# Side-chain requirements of a minibinder against a cyanobacterial DUF488 protein

The target is a DUF488 domain-containing protein from Cyanophyceae.

Target sequence: MNKTSKDQYFILTFGYGNRVNYDTLLDYIKEFKIDFLIDVREKPRAWSRKWYGDQLEKFCHEQGIEYLSETTLGNVSGTSHWVSPDPKKAEQVLQDIAQKTQSKTVLLLCAEMDHHRCHRVEVAEKLQELIHLPIKHLE

Starting minibinder sequence: SLEEDIEEFLEDIPNFVEIVSEKIEKILKSGEPTEEKLENVLNEVIMFRQYSIKVLKLIIEKAKEENQ

Predicted structure:
């Protein structure tokens, strides 16, 4: 009984890629009981307005979860290697997130479908140093 | 409505051109080997194509249903 995962918290990552709706994201929100969605895009913009930060924020509020747009957790390298536009501010932002999310499940969101192509892996690892939760990269 | 779906897609066109172009530029300016850059650009083109096909197919199917 105590082995059920409903008391387990995670650092989750998710990329919307070529998705045209929120269906898969909604399934994950419910499965993992996500508390925070943290948008780690340098610009919270996308091919479709459905994935703009303002639309994601509206969706998250409708689901009762908190949306945070953290542009300093974005990437300017052009590769999967994370280079923040403001590394000192990014470090402070991660510490602030860690304080807010003790014993909570967070989802890091960016555009890339494949987490191996995205800086969110490194952001998740840095956050894990502070929160000590397992990481799961959602497909 | 069908008209709203078409308008939304058309409004997205300048947006996806900007986003794809910015991403490709960052990839090409990175210090990675040329073959790795080309693979990453190919991935961007494939994902963009797949997205466009999905959206247009959904709009076309909706248009077919409304004409029946």

All structures and all effects of mutation described here are computed predictions, not measurements.

## The second helix at target Asn18 and Val20

Trial 1 makes the mutation Lys54Tyr in the binder's second helix, where the lysine hydrogen-bonds to target Asn18 and rests against target Val20. The calculation disfavors the change, and the starting sequence remains the working design. No reliable binding pose emerges, so the explanation is an inference: a rigid ring may be unable to copy lysine's pairing of a flexible hydrocarbon stem with a terminal hydrogen-bond donor.

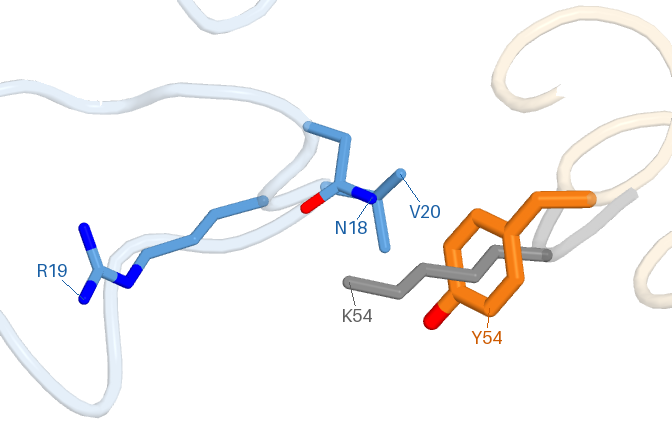
Lys54Tyr, with the old side chain in gray, the new one in orange, and target Asn18, Arg19 and Val20 in blue. Here and below, any dashes link polar atoms that lie close in one sampled model; some don't hold up in repeat predictions, and the text doesn't count them.

Trial 2, Lys54His, offers the same two target residues a smaller, polar ring. The modelled interaction gets weaker, and the binder's placement is uncertain. Histidine can form hydrogen bonds, but it is shorter than lysine and mostly uncharged, and it may not reach target Asn18.

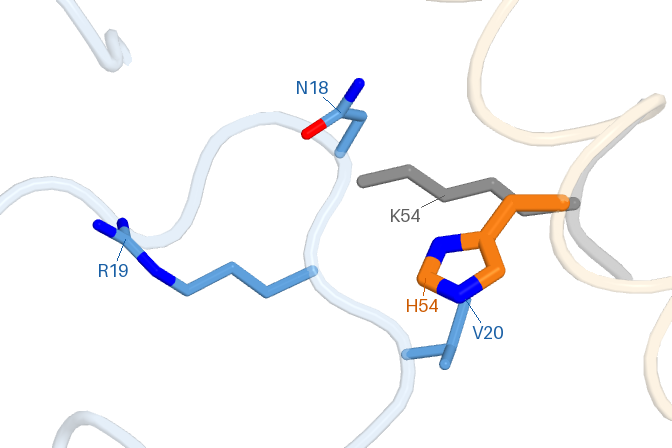
Lys54His beside target Asn18, Arg19 and Val20.

## Salt bridges and the surface around target Trp47

Trial 3 combines Glu22Arg in the first helix with Asn43Ala in the second. Binder Glu22 forms a salt bridge with target Lys43, and binder Asn43 lies against target Arg117. The pair is predicted to be damaging and yields no dependable pose. Reversing the charge opposite a lysine is a plausible cause, although trimming the asparagine could also contribute.

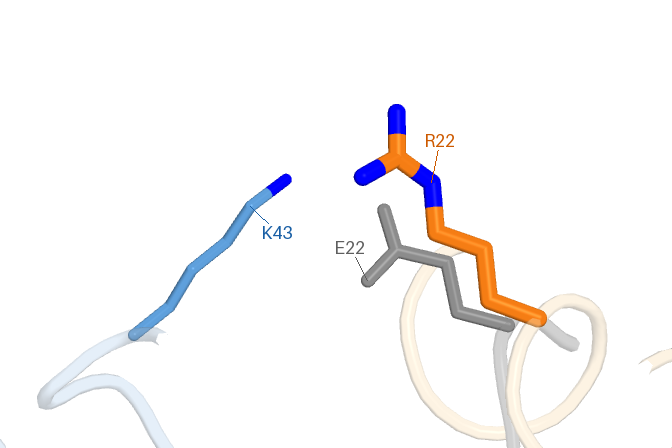
Glu22Arg and target Lys43.

In trial 4, Lys23Phe replaces a salt-bridge partner of target Glu112, while Tyr51Arg replaces a ring that touches target Asn18, Val20, Trp47 and Ser48 and hydrogen-bonds to that serine. Together they are expected to reduce affinity. The new contacts cannot be assigned with confidence; the loss of the ion pair, of broad aromatic packing, or of both could be responsible.

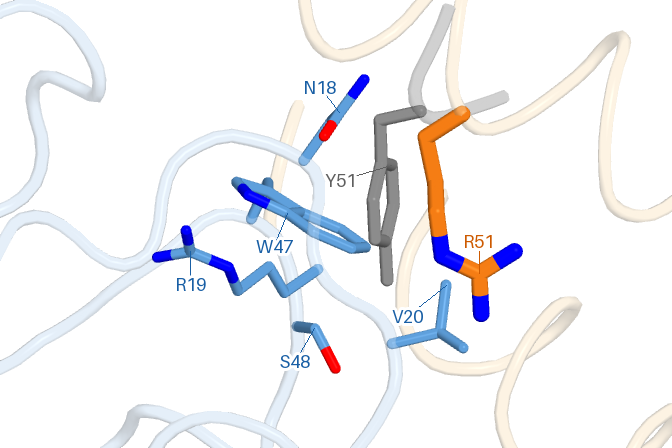
Tyr51Arg among target Asn18, Val20, Trp47 and Ser48.

Trial 5 introduces Asp12Tyr, Glu32Thr and Met47His. In the binder's first helix Asp12 touches target Ser48, in its loop Glu32 touches target Thr79, and in its second helix Met47 sits among target Gly17, Asn18, Trp47 and Met113. The combination is disfavored by the calculation, leaving the complex poorly defined. A polar ring may fit badly where flexible methionine lay, but the three effects cannot be separated.

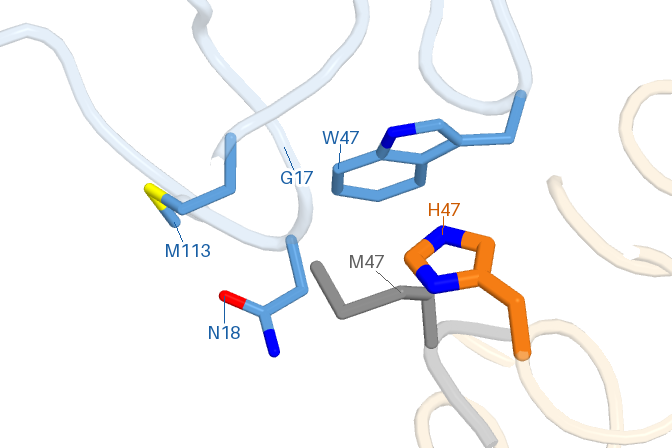
Met47His with target Gly17, Asn18, Trp47 and Met113.

Trial 6 pairs Asp12Arg, at the contact with target Ser48, with Phe16Leu, one helical turn away, where the phenylalanine leans on target Trp47. The modelled interaction weakens, and no trustworthy arrangement is found. Leucine may cover the tryptophan less well, or arginine may be repelled by nearby target Arg49.

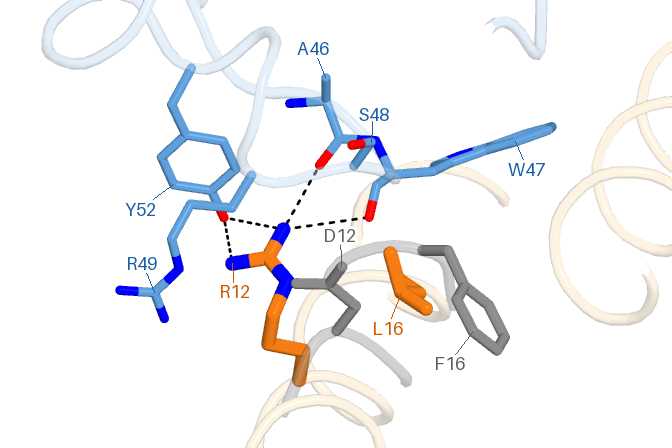
Asp12Arg and Phe16Leu near target Trp47, Ser48 and Arg49.

Trial 7 makes Glu32Gln, beside target Thr79, and Tyr51Phe, which removes the hydroxyl bonded to target Ser48. The pair is predicted to be tolerated, with no clear gain, and is not carried forward. The glutamine still touches target Thr79, the phenylalanine keeps the tyrosine's packing partners, and binder Asp12 gains a salt bridge with target Arg49. The ring at binder position 51 thus appears to matter more than its hydroxyl.

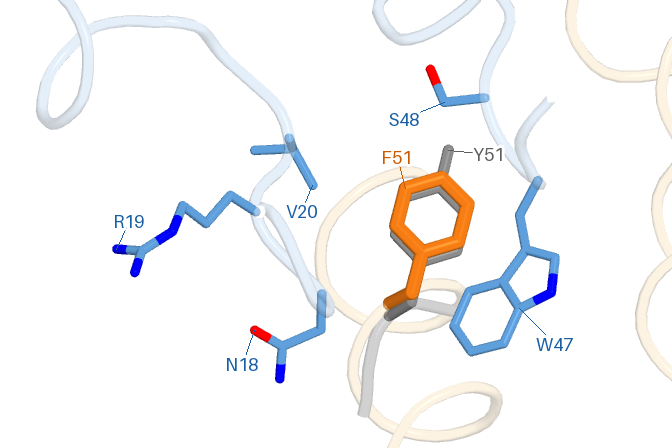
Tyr51Phe among target Asn18, Val20, Trp47 and Ser48.

Trial 8 joins Asp12Tyr, next to target Ser48, to Asn15Gln. Binder Asn15 hydrogen-bonds to the backbone of target Ala46 and both touches and hydrogen-bonds to target Tyr52. Affinity is expected to fall, and the pose is unresolved. The longer amide could misalign those bonds, but the bulky tyrosine, also present in trial 5, is an equally credible cause.

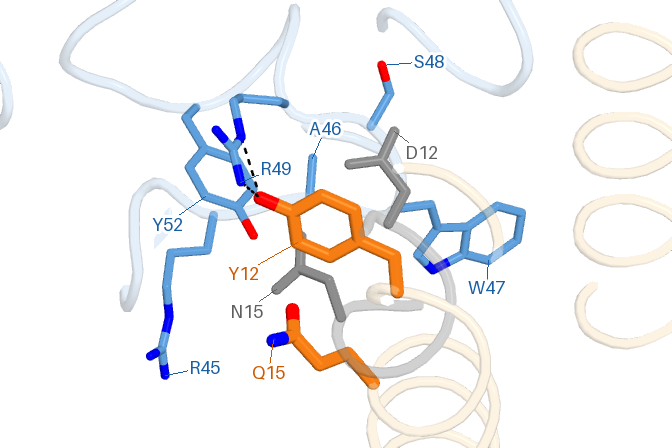
Asp12Tyr and Asn15Gln with target Ala46, Trp47, Ser48 and Tyr52.

Trial 9 tests Met47Arg alone, at the contact with target Gly17, Asn18, Trp47 and Met113. It is predicted to be damaging. Although no reliable structure shows why, this partly nonpolar patch probably offers little compensation for burying a charge. A preference for nonpolar side chains would also fit the histidine variant in trial 5.

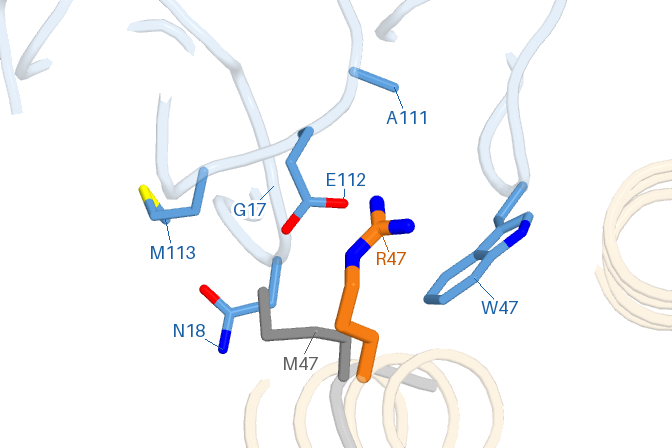
Met47Arg near target Asn18, Trp47, Glu112 and Met113.

Trial 10 combines Asp12Tyr, again at target Ser48, with Ile19Lys, replacing a first-helix side chain that lies along target Arg45, Ala46 and Trp47. The calculation disfavors the pair and cannot place the binder securely. Lysine would bring a positive charge to a packing site beside an arginine, though the accompanying tyrosine prevents a firm attribution.

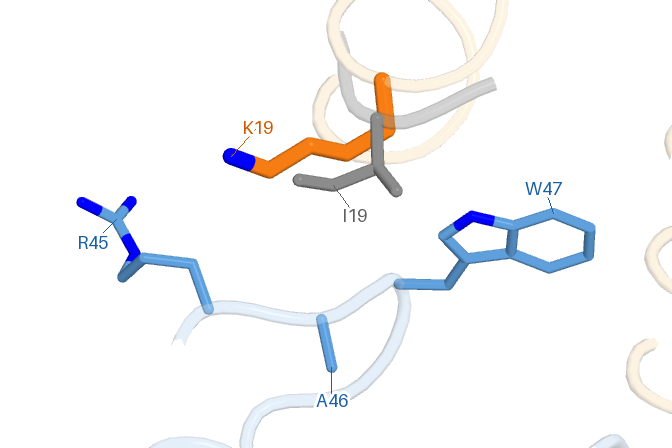
Ile19Lys opposite target Arg45, Ala46 and Trp47.

Trial 11 combines Asp12Glu, lengthening the acid that touches target Ser48, with Lys54Leu, replacing the lysine at target Asn18 and Val20. The modelled interaction gets stronger, and this variant becomes the working design. Binder Glu12 contacts target Trp47 as well as Ser48 and hydrogen-bonds to the serine, while binder Leu54 retains only the contact with target Val20.

Nearby, binder Asn15 comes to lie against target Trp47, giving up its bond to target Ala46 and its packing with target Tyr52, and binder Ile19 leaves target Arg45. Glutamate's extra reach may explain the gain, but this trial alone does not separate the two mutations.

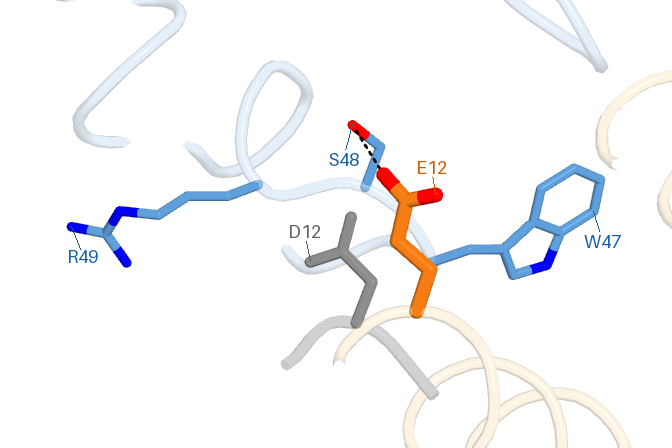
Asp12Glu beside target Trp47, Ser48 and Arg49.

## Along the second helix

Trial 12 makes Leu42Glu at a binder position with no persistent target contact. The mutation is predicted to be severely damaging, and no credible pose remains. Interface contacts do not explain this; the leucine may help hold the two helices together, a role poorly suited to a charged side chain.

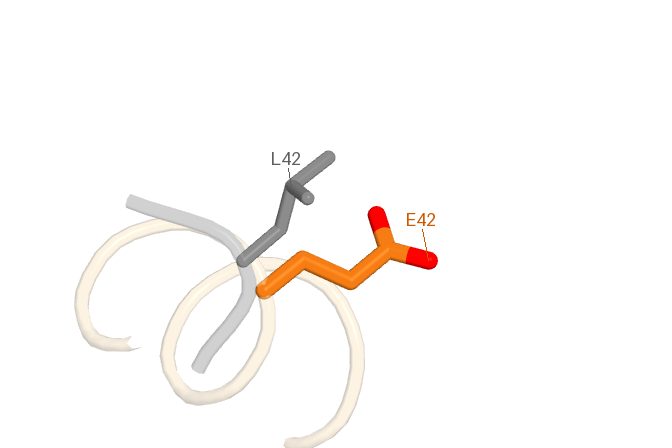
Leu42Glu, with no target residue close enough to be drawn.

Trial 13, Leu54Lys, returns the original residue to the site where leucine touches target Val20. The reversion is favored by the calculation and is kept. Lysine recovers the hydrogen bond to target Asn18 while still touching the valine, which probably accounts for its advantage, although binder Met47 loses contact with target Trp47. The working design now differs from the start only by Asp12Glu, so that mutation is favorable by itself, and trial 11 apparently gained despite its leucine.

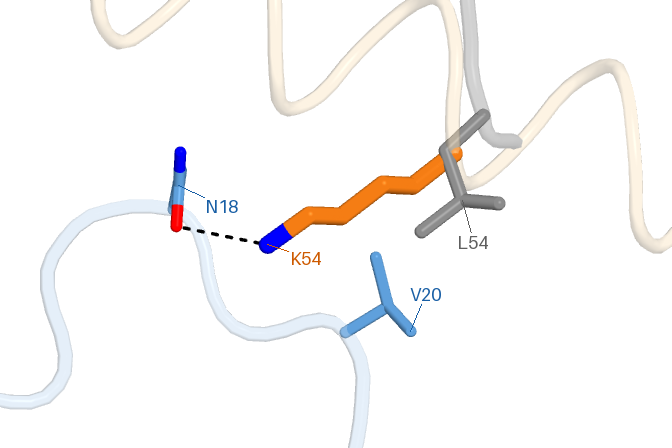
Leu54Lys with target Asn18 and Val20.

## The target loops around Val76 and Asn18

Trial 14 introduces Lys26Arg, Thr34Ser and Val41Ile. Binder Lys26, in the first helix, forms a salt bridge with target Glu42, whereas Thr34 in the binder's loop and Val41 in its second helix make no lasting target contact. The set is expected to enhance affinity, and all three enter the working design. Arginine keeps the salt bridge, hydrogen-bonds to the backbone of target Asn75 and touches target Val76. Its broad guanidinium group may help by engaging several partners, but the other mutations could act through the binder's fold.

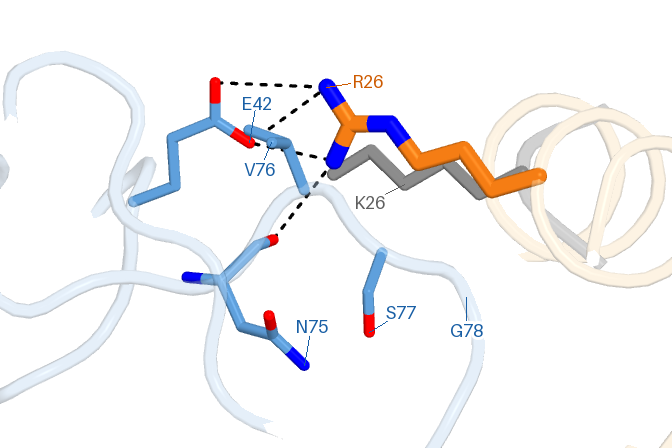
Lys26Arg with target Glu42, Asn75 and Val76.

Trial 15 pairs Ser30Arg with Met47Ile. Binder Ser30, at the end of the first helix, only grazes target Ser77 and Thr79, and binder Met47 now contacts target Gly17, Asn18 and Met113. The modelled interaction is essentially unchanged, and neither mutation is kept. Arginine bonds to the backbone of target Val76, and isoleucine exchanges target Met113 for Trp47, suggesting that another nonpolar residue can serve here.

Elsewhere, binder Glu8 and Glu12 gain salt bridges with target Lys50, and binder Glu36 meets target Thr79. Binder Lys23, however, parts from target Glu112, as does binder Arg26 from target Asn75 and Val76, so gains and losses may cancel.

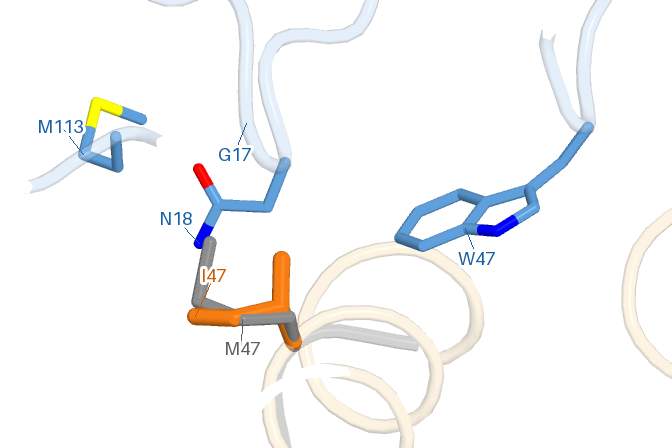
Met47Ile with target Gly17, Asn18, Trp47 and Met113.

Trial 16 makes Gln50Met and Lys54Phe on successive turns of the second helix. Both original residues hydrogen-bond to target Asn18, and the lysine also touches target Val20. The calculation strongly disfavors the pair and gives no dependable pose. Neither new side chain can replace those bonds, a likely cause that agrees with the other substitutions of binder Lys54, although the share due to Gln50Met is unknown.

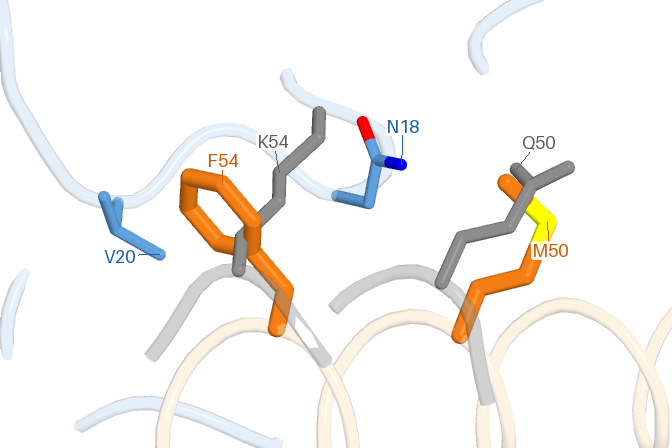
Gln50Met and Lys54Phe beside target Asn18 and Val20.

Trial 17 changes the first helix through Val17Leu, at a site without steady target contact, and Ser30Asn, where the serine brushes target Ser77 and Thr79. The pair is predicted to be advantageous and joins the working design, yet neither new residue engages the target consistently.

Binder Glu8 gains a salt bridge with target Lys50, and binder Glu36 touches target Thr79 and bonds to the backbone of target Ser80. Meanwhile, binder Lys23 loses its bridge to target Glu112, binder Arg26 its bond to target Asn75, and binder Glu32 its contact with target Thr79. A small shift in how the helices sit may be responsible, but the contacts give no direct explanation.

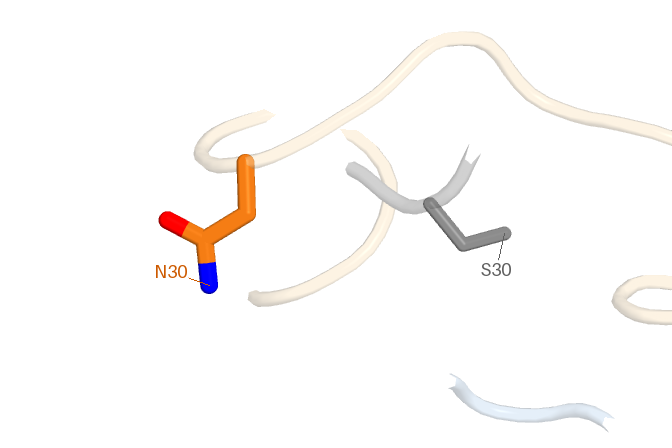
Ser30Asn, with the old binder laid onto the new pose and no target residue close enough to be drawn.

## The interface as a whole

The working design after trial 17 is the best overall, and its modelled interaction is far stronger than that of the start. It carries Asp12Glu, Val17Leu, Lys26Arg, Ser30Asn, Thr34Ser and Val41Ile, and its interface is predicted with confidence.

Final minibinder sequence: SLEEDIEEFLEEIPNFLEIVSEKIERILKNGEPSEEKLENILNEVIMFRQYSIKVLKLIIEKAKEENQ

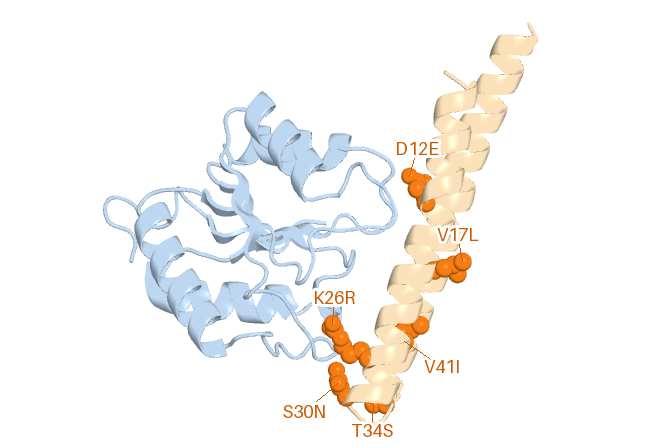
The whole final complex, with the target in pale blue, the binder in pale orange and the side chains that differ from the start as orange spheres.

The predictions favor a largely nonpolar center around target Trp47, supplied by binder Phe16, Ile19, Met47 and Tyr51. Binder position 47 appears to need a hydrophobic side chain, methionine or isoleucine, and position 51 an aromatic ring, with or without a hydroxyl. Beside this center, they favor polar side chains of suitable reach: glutamate over aspartate at binder position 12, bonding to target Ser48, and lysine at position 54, which joins binder Gln50 in bonding to target Asn18. Binder Asn15 adds hydrogen bonds to target Tyr52 and the backbone of target Trp47.

At the edges, the favored design matches the target's charges. Binder Glu8, Glu11 and Glu22 pair with target Lys50, Arg49 and Lys43, respectively, and binder Arg26 with target Glu42. Binder Glu36, Lys37 and Asn40 engage the target loop from Gly78 to Ser80. None of these edge contacts is tested in isolation.

The clearest changes to avoid in the binder are arginine at position 47, a ring or leucine in place of Lys54, and glutamate in place of Leu42, even though that residue has no steady target contact. On the weaker evidence of combined mutations, the predictions also discourage tyrosine at binder position 12 and positive charge at positions 12, 19, 22 and 51.